A methionine in a proline-rich loop was the most distinctive residue of this site on phage protein Gp37/Gp68, from the Terrabacteria group. Beside that loop lay short strands bearing valine, leucine and tyrosine, and a 91-residue minibinder was modelled across both surfaces.

Target sequence, possibly one domain of the protein: MSDKTGIEWADATWNPITGCTKVSEGCRNCYAKSFAERFEGTPGHYFESGFKVTLRPEKLMQPIRWKKPRRIFVNSMSDLFHQEVSQTYIDQVFGIMLASHMLERVGKHTYMLLTKRPERMREYFSAGPERLLERWSKSLDGILIMEDGDVFYSEYIAGWPIEEMWPLPNLSIGVSVENQRAADSRIPLLLQTPAAIRFLSCEPLLGSVDLSKWLMTPGWAPSYYDPDNIHGHPNAEPTNEHINWCTVGGESGSKARPMHPWWVQELRDQCQAAAVPFFFKQWGEWEEATCGNYEVGKHQLHVMDRSGNDHMKTPHEMLPPDTVLLARIGKKAAGRELDGRTWDEFPEGAKA

Starting binder: MERKNGAMLLEVKYGGKIYEFLVWIRSIPADMSLEEQLELRELLEAIALQALKELDGAPAEEIAERIKKEAKKAGLEVDVVMVEVKEVEEN

Backbone model:
């Protein structure tokens, strides 16, 4: 059971795949990679192959065994849309999520799916609702054992209205955004992907991010598609109009990089202005040094302005006023308060 | 005259140690010359040195607050944090 994963907004993790390869700066100090690589070459160990992409079919049915409804983070140690993951296996993963939504004899879970590869995600969903729902349901024929012992067949959901299954109501889809480059490349593709809930995961946050192009306030959002609709389904309304949720966090682990408080505050303010729920997970290993959280001489230090420039070695120069002292005080000590409070907002429909 | 906020990283030697402070300075001239910046630095360093002498052994927060108070008497509104204390290298 994965309810002690350190993911404050999820009850469990589900890893039908483990391992990944680097795609951006946010991958460089990945905790999952570092953990798995410590066991590379250890005979019989779950991570004997290190962090190589590995299908875990023995984990595929794991959510079916959970009887209480859970908020499940999918692929905390991988990316479902990695090129080495076959379409057939992806179909089975979505099949489990579909079964959770449609059938009382399968746990009524909600799922959060995060990718750094939204290009393949968008392409995958371009097959359209009829084809994907058929593939998803058939992918489990004869292999899914429901809570009452019955074997699942796609006929159990044949004939249900597509609008009750599409976009999957129990699925939130998101992309990782560590800096502006990732935002510019990934957010447009997320907005072109059909989804009930779209979210941004800015963890680790490694730079300033301006979301103004993509965040819309209530009352300003277009009520219709772009005429060049990428969904290909005329009734798939309007899944590309909003980012529904933004989560932010600092980097953890021995090589963690600091996060400037202004980057977090800027994202919080943008989300608030657009009425987008904002969740602040944690500062990570580094936090601004203030009275009571820092002992001189006992911590690694970083003097940094909001552009990310390090000033520890140029003491003569007049510095920008947004320069802060950051001390490595550890994840637990740094905590998760931003401007005197926690920020625990969730989108409607993602709450348990 | 246009004014800006700024910051300085000070290095002050006292008692065989090097004390580093990060100082945020409110409302300084936007077009301050290099000579004026050096004079401001020297003033803040002198204030910090005096605070270290008078509060030898005090907590870093107390020293920083003294620097803030003394700077205000000199017409400067600042915030201060002690960054690090190092031993002076051998002669």
């Amino acid at each position: 059971m994965s309810d002690k994963t350190g993911i404050e907004w999820a009850d469990a993790t589900w890893n039908p795949i483990t391992g990944c390869t680097k795609v951006s700066e946010g991958c460089r100090n990945c905790y999952a990679k570092s953990f798995a690589e410590r066991f590379e070459g250890t005979p019989g160990h779950y991570f004997e192959s290190g962090f190589k992409v590995t299908l875990r079919p023995e984990k595929l049915m794991q959510p079916i065994r959970w009887k209480k409804p859970r908020r499940i983070f999918v692929n905390s140690m991988s990316d479902l849309f990695h090129q080495e993951v076959s379409q057939t296996y992806i179909d089975q993963v979505f099949g489990i999520m579909l079964a959770s939504h449609m059938l009382e004899r399968v746990g009524k879970h909600t799922y959060m799916l995060l990718t750094k590869r939204p290009e393949r995600m968008r392409e995958y969903f371009s097959a359209g609702p009829e084809r994907l729902l058929e593939r998803w349901s058939k992918s489990l024929d004869g292999i899914l054992i429901m809570e009452d012992g019955d074997v699942f067949y796609s006929e159990y959901i044949a004939g249900w209205p597509i609008e009750e299954m599409w976009p999957l109501p129990n699925l939130s889809i998101g992309v990782s955004v560590e800096n502006q480059r990732a935002a510019d490349s990934r957010i447009p593709l997320l907005l072109q992907t059909p989804a009930a809930i779209r979210f941004l995961s800015c963890e680790p946050l490694l730079g300033s991010v301006d979301l103004s192009k993509w965040l819309m306030t209530p009352g300003w959002a277009p009520s219709y598609y772009d005429p060049d609709n990428i969904h290909g389904h005329p009734n798939a309304e309007p899944t590309n109009e909003h980012i529904n949720w933004c989560t932010v966090g600092g980097e953890s682990g021995s090589k963690a990089r600091p996060m400037h408080p202004w980057w977090v505050q800027e994202l919080r303010d943008q989300c608030q202005a657009a009425a987008v729920p904002f969740f602040f997970k944690q500062w990570g290993e580094w936090e601004e040094a203030t009275c009571g959280n820092y002992e001189v001489g006992k911590h690694q230090l970083h003097v940094m302005d909001r552009s990310g420039n390090d000033h520890m070695k140029t003491p003569h120069e007049m510095l920008p006023p947004d320069t802060v002292l950051l001390a490595r005080i550890g994840k637990k000590a740094a905590g998760r308060e931003l401007d005197g409070r926690t920020w625990d907002e969730f989108p409607e429909g993602a709450k348990a | 005259m246009e004014r800006k906020n700024g910051a300085m990283l000070l290095e002050v030697k006292y008692g065989g140690k090097i004390y580093e402070f990060l100082v945020w300075i409110r409302s300084i001239p936007a077009d301050m010359s290099l000579e004026e910046q050096l004079e401001l630095r020297e003033l803040l360093e002198a204030i910090a040195l005096q605070a270290l002498k008078e509060l030898d052994g005090a907590p870093a927060e107390e020293i920083a607050e003294r620097i803030k108070k003394e700077a205000k008497k000199a017409g400067l509104e600042v915030d201060v944090v002690m960054v690090e204390v190092k031993e002076v290298e051998e002669n």

The structures and effects on binding were all computed, so they are presumably reasonable guesses rather than measurements.

At the start, the binder's Met8, Ile28 and Gln37 gathered around that methionine, the target's Met318. Binder residues Asn5, Ala7, Leu9, Trp24 and Arg41 held other parts of the same loop, while Leu22, Val81, Met82 and Val83 met the target's strands. Each step below edited the best design up to that point, called the parent sequence.

## Step 1: Leu22 and Arg41

Changing Leu22 to Gln and Arg41 to His gave a far poorer predicted binder. Leu22, on the binder's second strand, had rested against the target's Val303, Thr323 and Leu325. Arg41, on the first helix, had hydrogen-bonded to the backbone of the target's Pro315 and His316 and lain against the latter. The variant could not be placed with confidence. Glutamine probably suited the largely nonpolar patch badly, and histidine lacks arginine's reach, but their effects could not be separated.

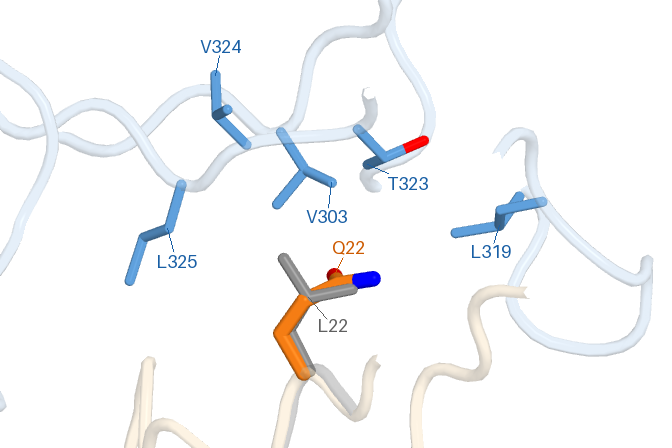
Leu22 to Gln is shown with the variant laid onto the parent's pose, the old side chain in gray, the new one in orange, and target residues Val303, Leu319, Thr323, Val324 and Leu325 in blue. Each close-up shows one of several predicted models, with close polar atoms joined by dashes; only those that persist from model to model count as bonds in the text.

## Step 2: Glu20 and Glu84

With Glu20 to Ile and Glu84 to Lys, predicted affinity increased. Glu20, on the second strand, had only grazed the target's Met312, and isoleucine found no lasting partner. On the third strand, Glu84 had brushed the target's Val296, Leu301 and Met312, and lysine stayed loosely near Val296 and Met312. Elsewhere, the binder's Leu9 gained a contact with the target's Leu319.

These contacts explained little. Isoleucine's preference for strands or the removal of negative charge may have helped, though neither edit was tested alone. Both were carried forward in the new parent sequence.

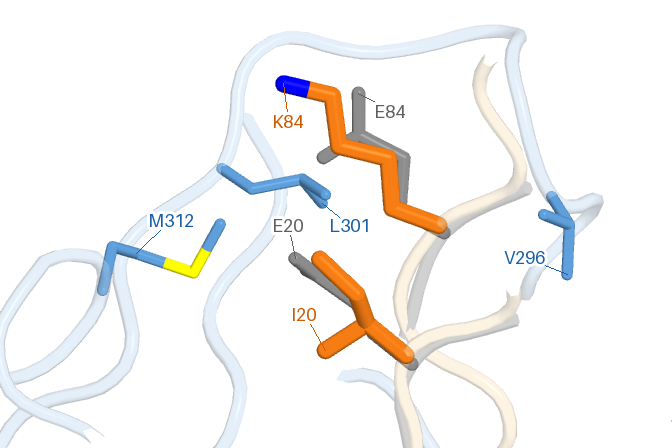
Glu84 to Lys and Glu20 to Ile are shown with the target's Val296, Leu301 and Met312.

## Step 3: Ala7 and Val80

Predicted affinity was much lower after Ala7 to Gly and Val80 to Met. Ala7, on the first strand, had both nestled against the target's Leu319 and shared a backbone hydrogen bond with it, whereas Val80, on the third strand, had no regular partner on the target. No reliable complex emerged. Glycine removes a methyl group and loosens the backbone, which may have undone the pairing, although methionine could also have disturbed the binder's fold.

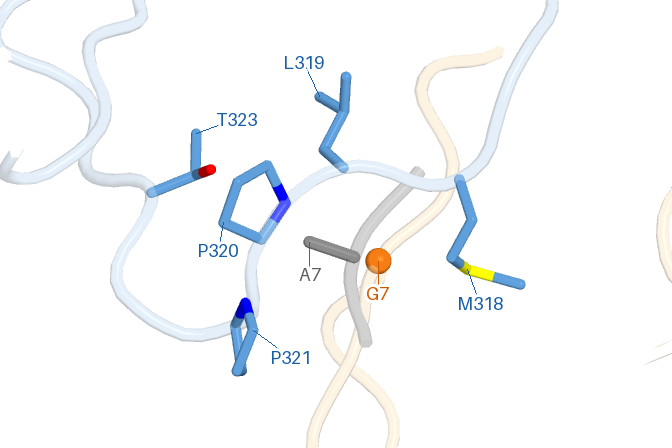
Ala7 to Gly is overlaid on the parent's pose beside the target's Met318, Leu319, Pro320, Pro321 and Thr323.

## Step 4: Asn5 and Gly6

The variant carrying Asn5 to Glu and Gly6 to Asn was expected to be a much weaker binder. Asn5, in a loop, had leaned on the target's Pro321, and Gly6, on the first strand, had skimmed the target's Met318, Leu319 and Pro321. The new arrangement was too uncertain to read. A charge beside the proline may have been costly, or position 6 may have needed glycine's small size and flexibility.

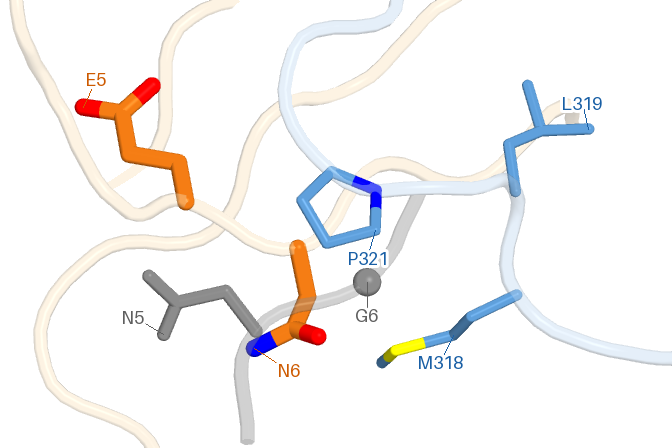
Gly6 to Asn and Asn5 to Glu appear with the target's Met318, Leu319 and Pro321.

## Step 5: Gly6 and Glu61

Predicted affinity decreased sharply with Gly6 to Glu and Glu61 to Ile. Gly6 had sat at the edge of the target's Met318 loop, and Glu61, on the second helix, had lain against the target's Cys291. This variant also lacked a dependable placement. A second loss involving Gly6 was consistent with a need for glycine there, but on both occasions another edit could have been responsible.

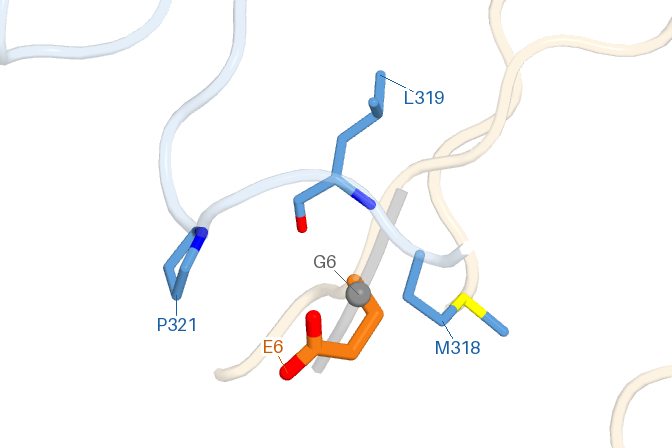
Gly6 to Glu is drawn with the target's Met318, Leu319 and Pro321.

## Step 6: Asn5

On its own, Asn5 to Met made a poorer predicted binder. Methionine rested on the target's Pro321 as asparagine had, so the contacts did not account for the loss. A short polar side chain may have supported the binder's loop better than a long nonpolar one.

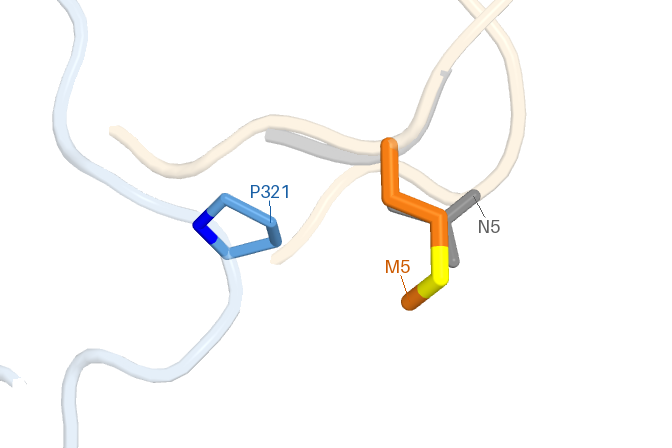
Asn5 to Met is shown beside the target's Pro321.

## Step 7: Ala7

The single edit Ala7 to Leu left predicted affinity far lower. Leucine still touched the target's Leu319 and also reached Thr323, Val324 and Leu325, but the backbone hydrogen bond to Leu319 was gone and the binder sat differently. The larger side chain probably could not fit where the two backbones met. Touching more residues did not make up for the change.

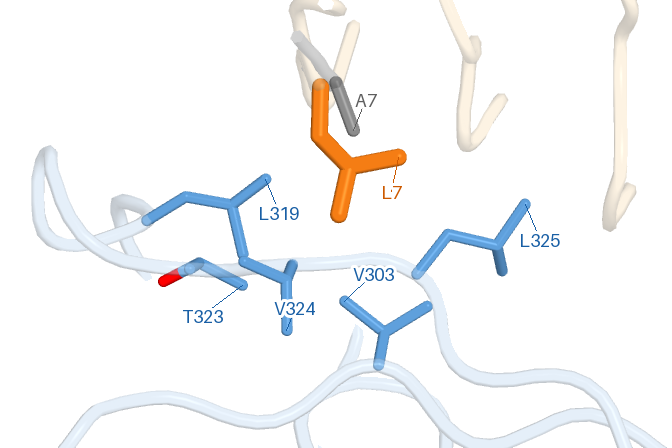
Ala7 to Leu is shown with the old binder laid onto the new pose, among the target's Val303, Leu319, Thr323, Val324 and Leu325.

## Step 8: Ala7 and Arg41

Pairing Ala7 to Leu with Arg41 to Asn produced a much poorer predicted binder. In the parent sequence both positions had held the target's backbone, Ala7 at Leu319 and Arg41 at Pro315 and His316. No trustworthy arrangement was found for the variant. Asparagine was probably too short to replace arginine, but the leucine had caused a large loss unaided, so any added cost remained unknown.

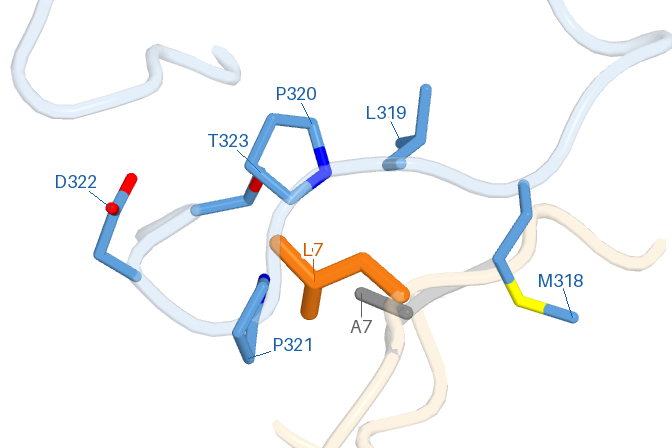
Ala7 to Leu is superimposed on the parent's pose along the target's loop from Met318 to Thr323.

## Step 9: Ile28 and Lys84

After Ile28 to Lys and Lys84 to Arg, the design was expected to be a weaker binder. Ile28, in a loop, had pressed against the target's Met318, and lysine gave up that contact. Arg84 only brushed the target's Val296 and Met312, as Lys84 had. The binder's Met32 now met Met318, but Asn5 and Ala7 lost their packing against the target's Pro321 and Leu319, respectively. Trading a nonpolar partner of the methionine for a charged one seemed the likelier cause, though it was not isolated.

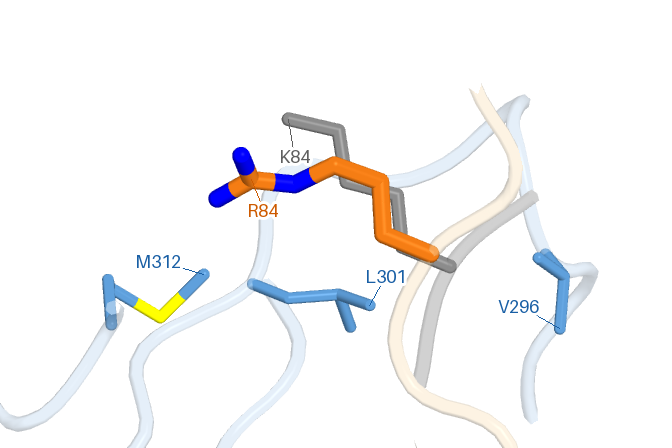
Lys84 to Arg appears with the target's Val296, Leu301 and Met312.

## Step 10: Leu38 and Pro59

A large decrease in predicted affinity followed Leu38 to Glu and Pro59 to Glu. Neither Leu38, on the first helix, nor Pro59, in a loop, had consistently touched the target, yet the variant could not be confidently positioned. Direct contacts offered no explanation. The added negative charge, or the loss of a nonpolar helix residue or a rigid proline, may have unsettled the binder itself.

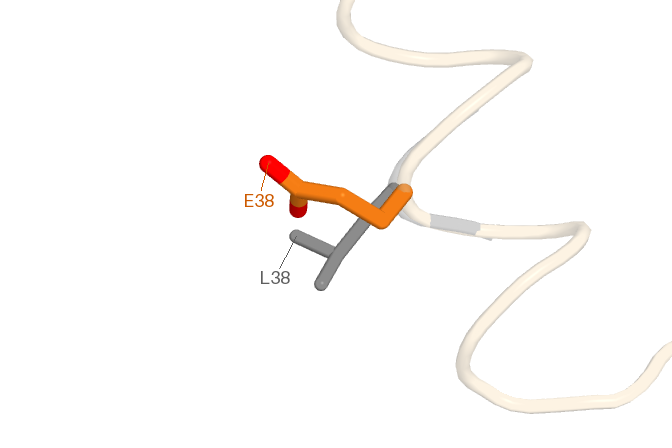
Leu38 to Glu is laid onto the parent's pose, with no target residue near enough to draw.

## Step 11: Trp24

Predicted affinity was lower with Trp24 to Met. On the second strand, tryptophan had lain against the target's Thr323 and hydrogen-bonded to its backbone. Methionine made only a glancing contact with that threonine. Its side chain has no counterpart to the indole NH, suggesting that nonpolar bulk was not enough where the target offered a hydrogen-bond partner.

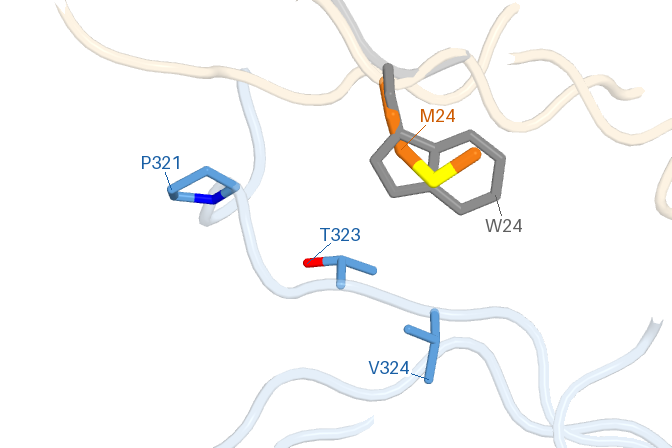
Trp24 to Met is drawn with the target's Pro321, Thr323 and Val324.

## Step 12: Ala7 and Glu61

Combining Ala7 to Leu with Glu61 to Ser was expected to give a far weaker binder. Ala7 had paired with the target's Leu319 and Glu61 had touched its Cys291, but the variant's contacts could not be established. Crowding at position 7 was again a sufficient likely cause. Serine did not rescue the design, and its own effect stayed hidden.

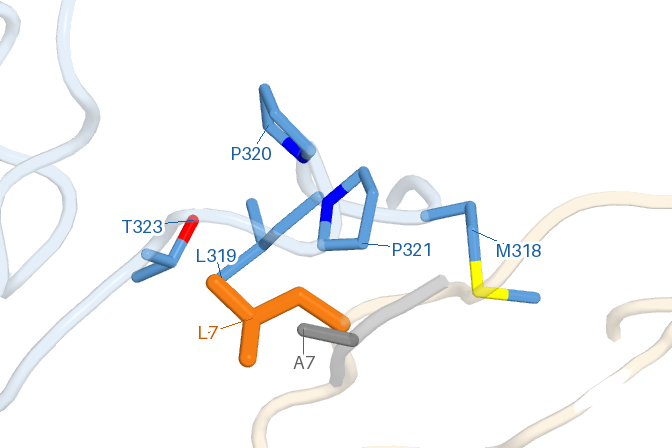
Ala7 to Leu is overlaid on the parent's pose near the target's Met318, Leu319, Pro320, Pro321 and Thr323.

## Step 13: Met82

Met82 to Trp yielded a far poorer predicted binder. Methionine, on the third strand, had rested on the target's Val296, and with tryptophan no convincing fit was found. A flexible, unbranched chain can adapt to a narrow space, whereas the broad, rigid indole may have kept the binder's strand away from the target's.

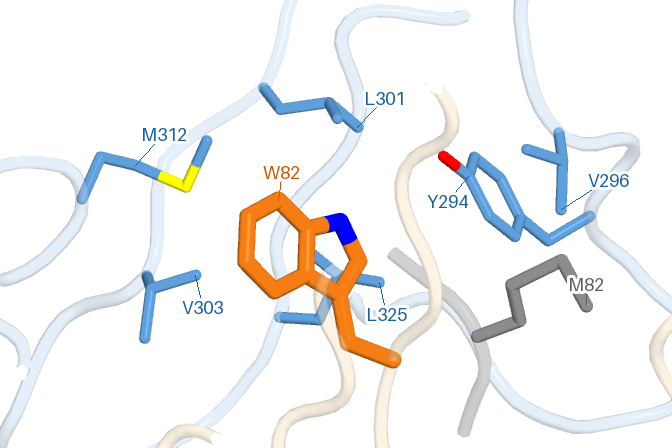
Met82 to Trp is laid onto the parent's pose among the target's Tyr294, Val296, Leu301, Val303, Met312 and Leu325.

## Step 14: Asn5 and Ala60

Predicted affinity decreased with Asn5 to Leu and Ala60 to Val. Leucine kept the contact with the target's Pro321, and valine, on the second helix, grazed the target's Val296 as alanine had. The binder's Arg41 even gained a hydrogen bond to the backbone of the target's Glu317. The contacts thus left the loss unexplained. It echoed the result with methionine at position 5, although Val60 may have contributed.

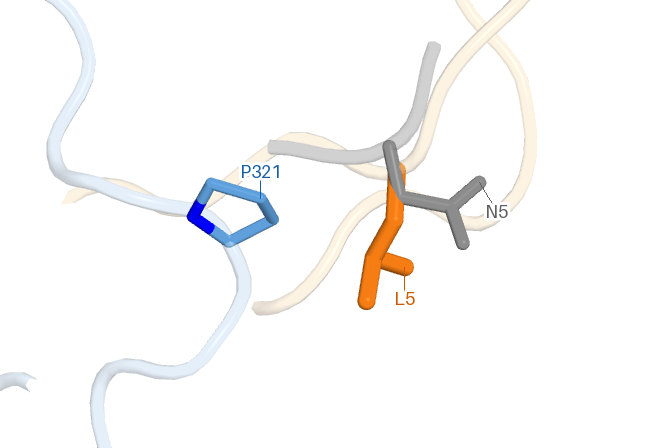
Asn5 to Leu is shown next to the target's Pro321.

## Step 15: Trp24

With Trp24 to His, predicted affinity was much higher. Tryptophan had engaged the target's Thr323, whereas histidine hydrogen-bonded to the backbone of both Pro321 and Thr323 and lay against the proline. The binder also shifted. Its Ala60, Val81 and Val83 gained packing against the target's Gly292, Thr290 and Tyr294, respectively, while its Leu9, Leu22 and Val81 parted from the target's Leu319, Val303 and Leu325.

Tryptophan and histidine both offer a ring NH, which methionine lacks. The smaller ring probably retained that chemistry while letting the binder settle into a better fit. This edit joined the parent sequence.

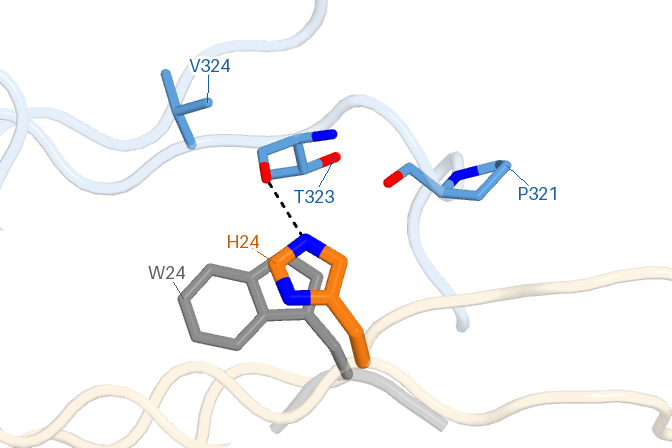
Trp24 to His appears with the target's Pro321, Thr323 and Val324.

## Step 16: Ile18

Ile18 to Thr left predicted affinity essentially unchanged. Neither side chain made a persistent contact with the target from this position on the second strand. Both are beta-branched and suit strands, which may explain the tolerance. The edit was not kept.

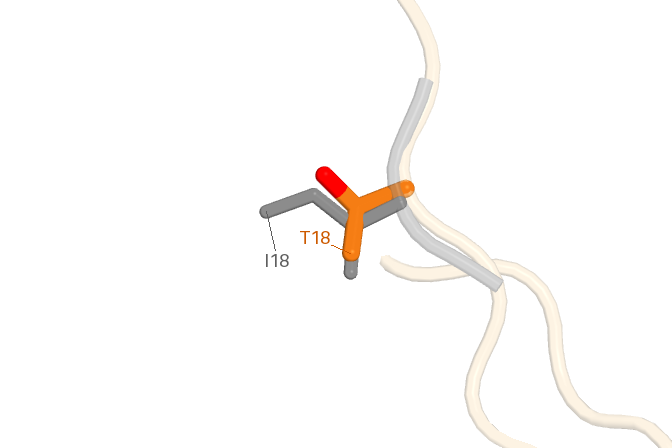
Ile18 to Thr is shown with no target residue close enough to draw.

## What the predictions favored

The best design came from step 15 and carried Glu20 to Ile, Trp24 to His and Glu84 to Lys. It was a far better predicted binder than the starting design, and its interface was modelled with confidence.

Final binder: MERKNGAMLLEVKYGGKIYIFLVHIRSIPADMSLEEQLELRELLEAIALQALKELDGAPAEEIAERIKKEAKKAGLEVDVVMVKVKEVEEN

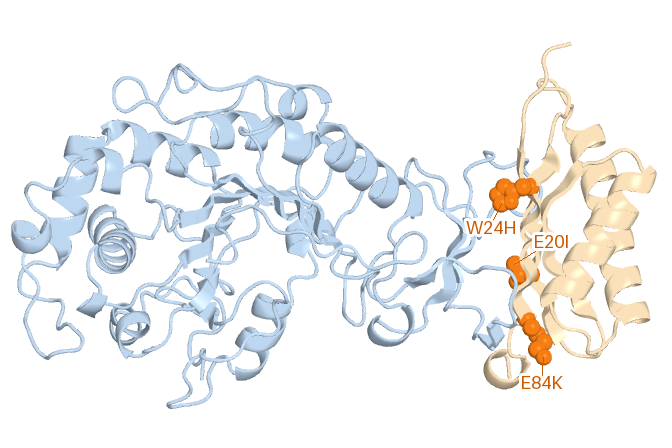
The whole final complex is shown with the target in pale blue, the binder in pale orange, and the side chains that differ from the start as orange spheres.

Along the target's loop, the predictions favored a close approach to the backbone. The clearest preferences were for a compact hydrogen-bonding ring at binder position 24, facing Pro321 and Thr323, and for alanine at position 7, paired with Leu319. Asparagine was preferred to methionine at position 5. The binder's long Arg41 reached the backbone of the target's Pro315, and its Met8, Ile28 and Gln37 surrounded Met318, though none of these was tested alone.

Along the target's strands, the favored design combined nonpolar packing with backbone pairing. Binder residues Ile20, Leu22 and Val83 covered the target's Leu325. The binder's Lys84 paired with the backbone of Tyr294 and Val296 and formed a salt bridge with Glu295, suggesting a use for positive charge there, while its Lys86 extended the pairing at Val296.

The predictions argued against added bulk at positions 7 and 82 and against losing the hydrogen-bond donor at position 24. Less certainly, because the edits came in pairs, they also favored keeping Gly6, Arg41 and Pro59, and avoiding glycine at position 7 and polar or charged replacements for Leu22, Ile28 and Leu38.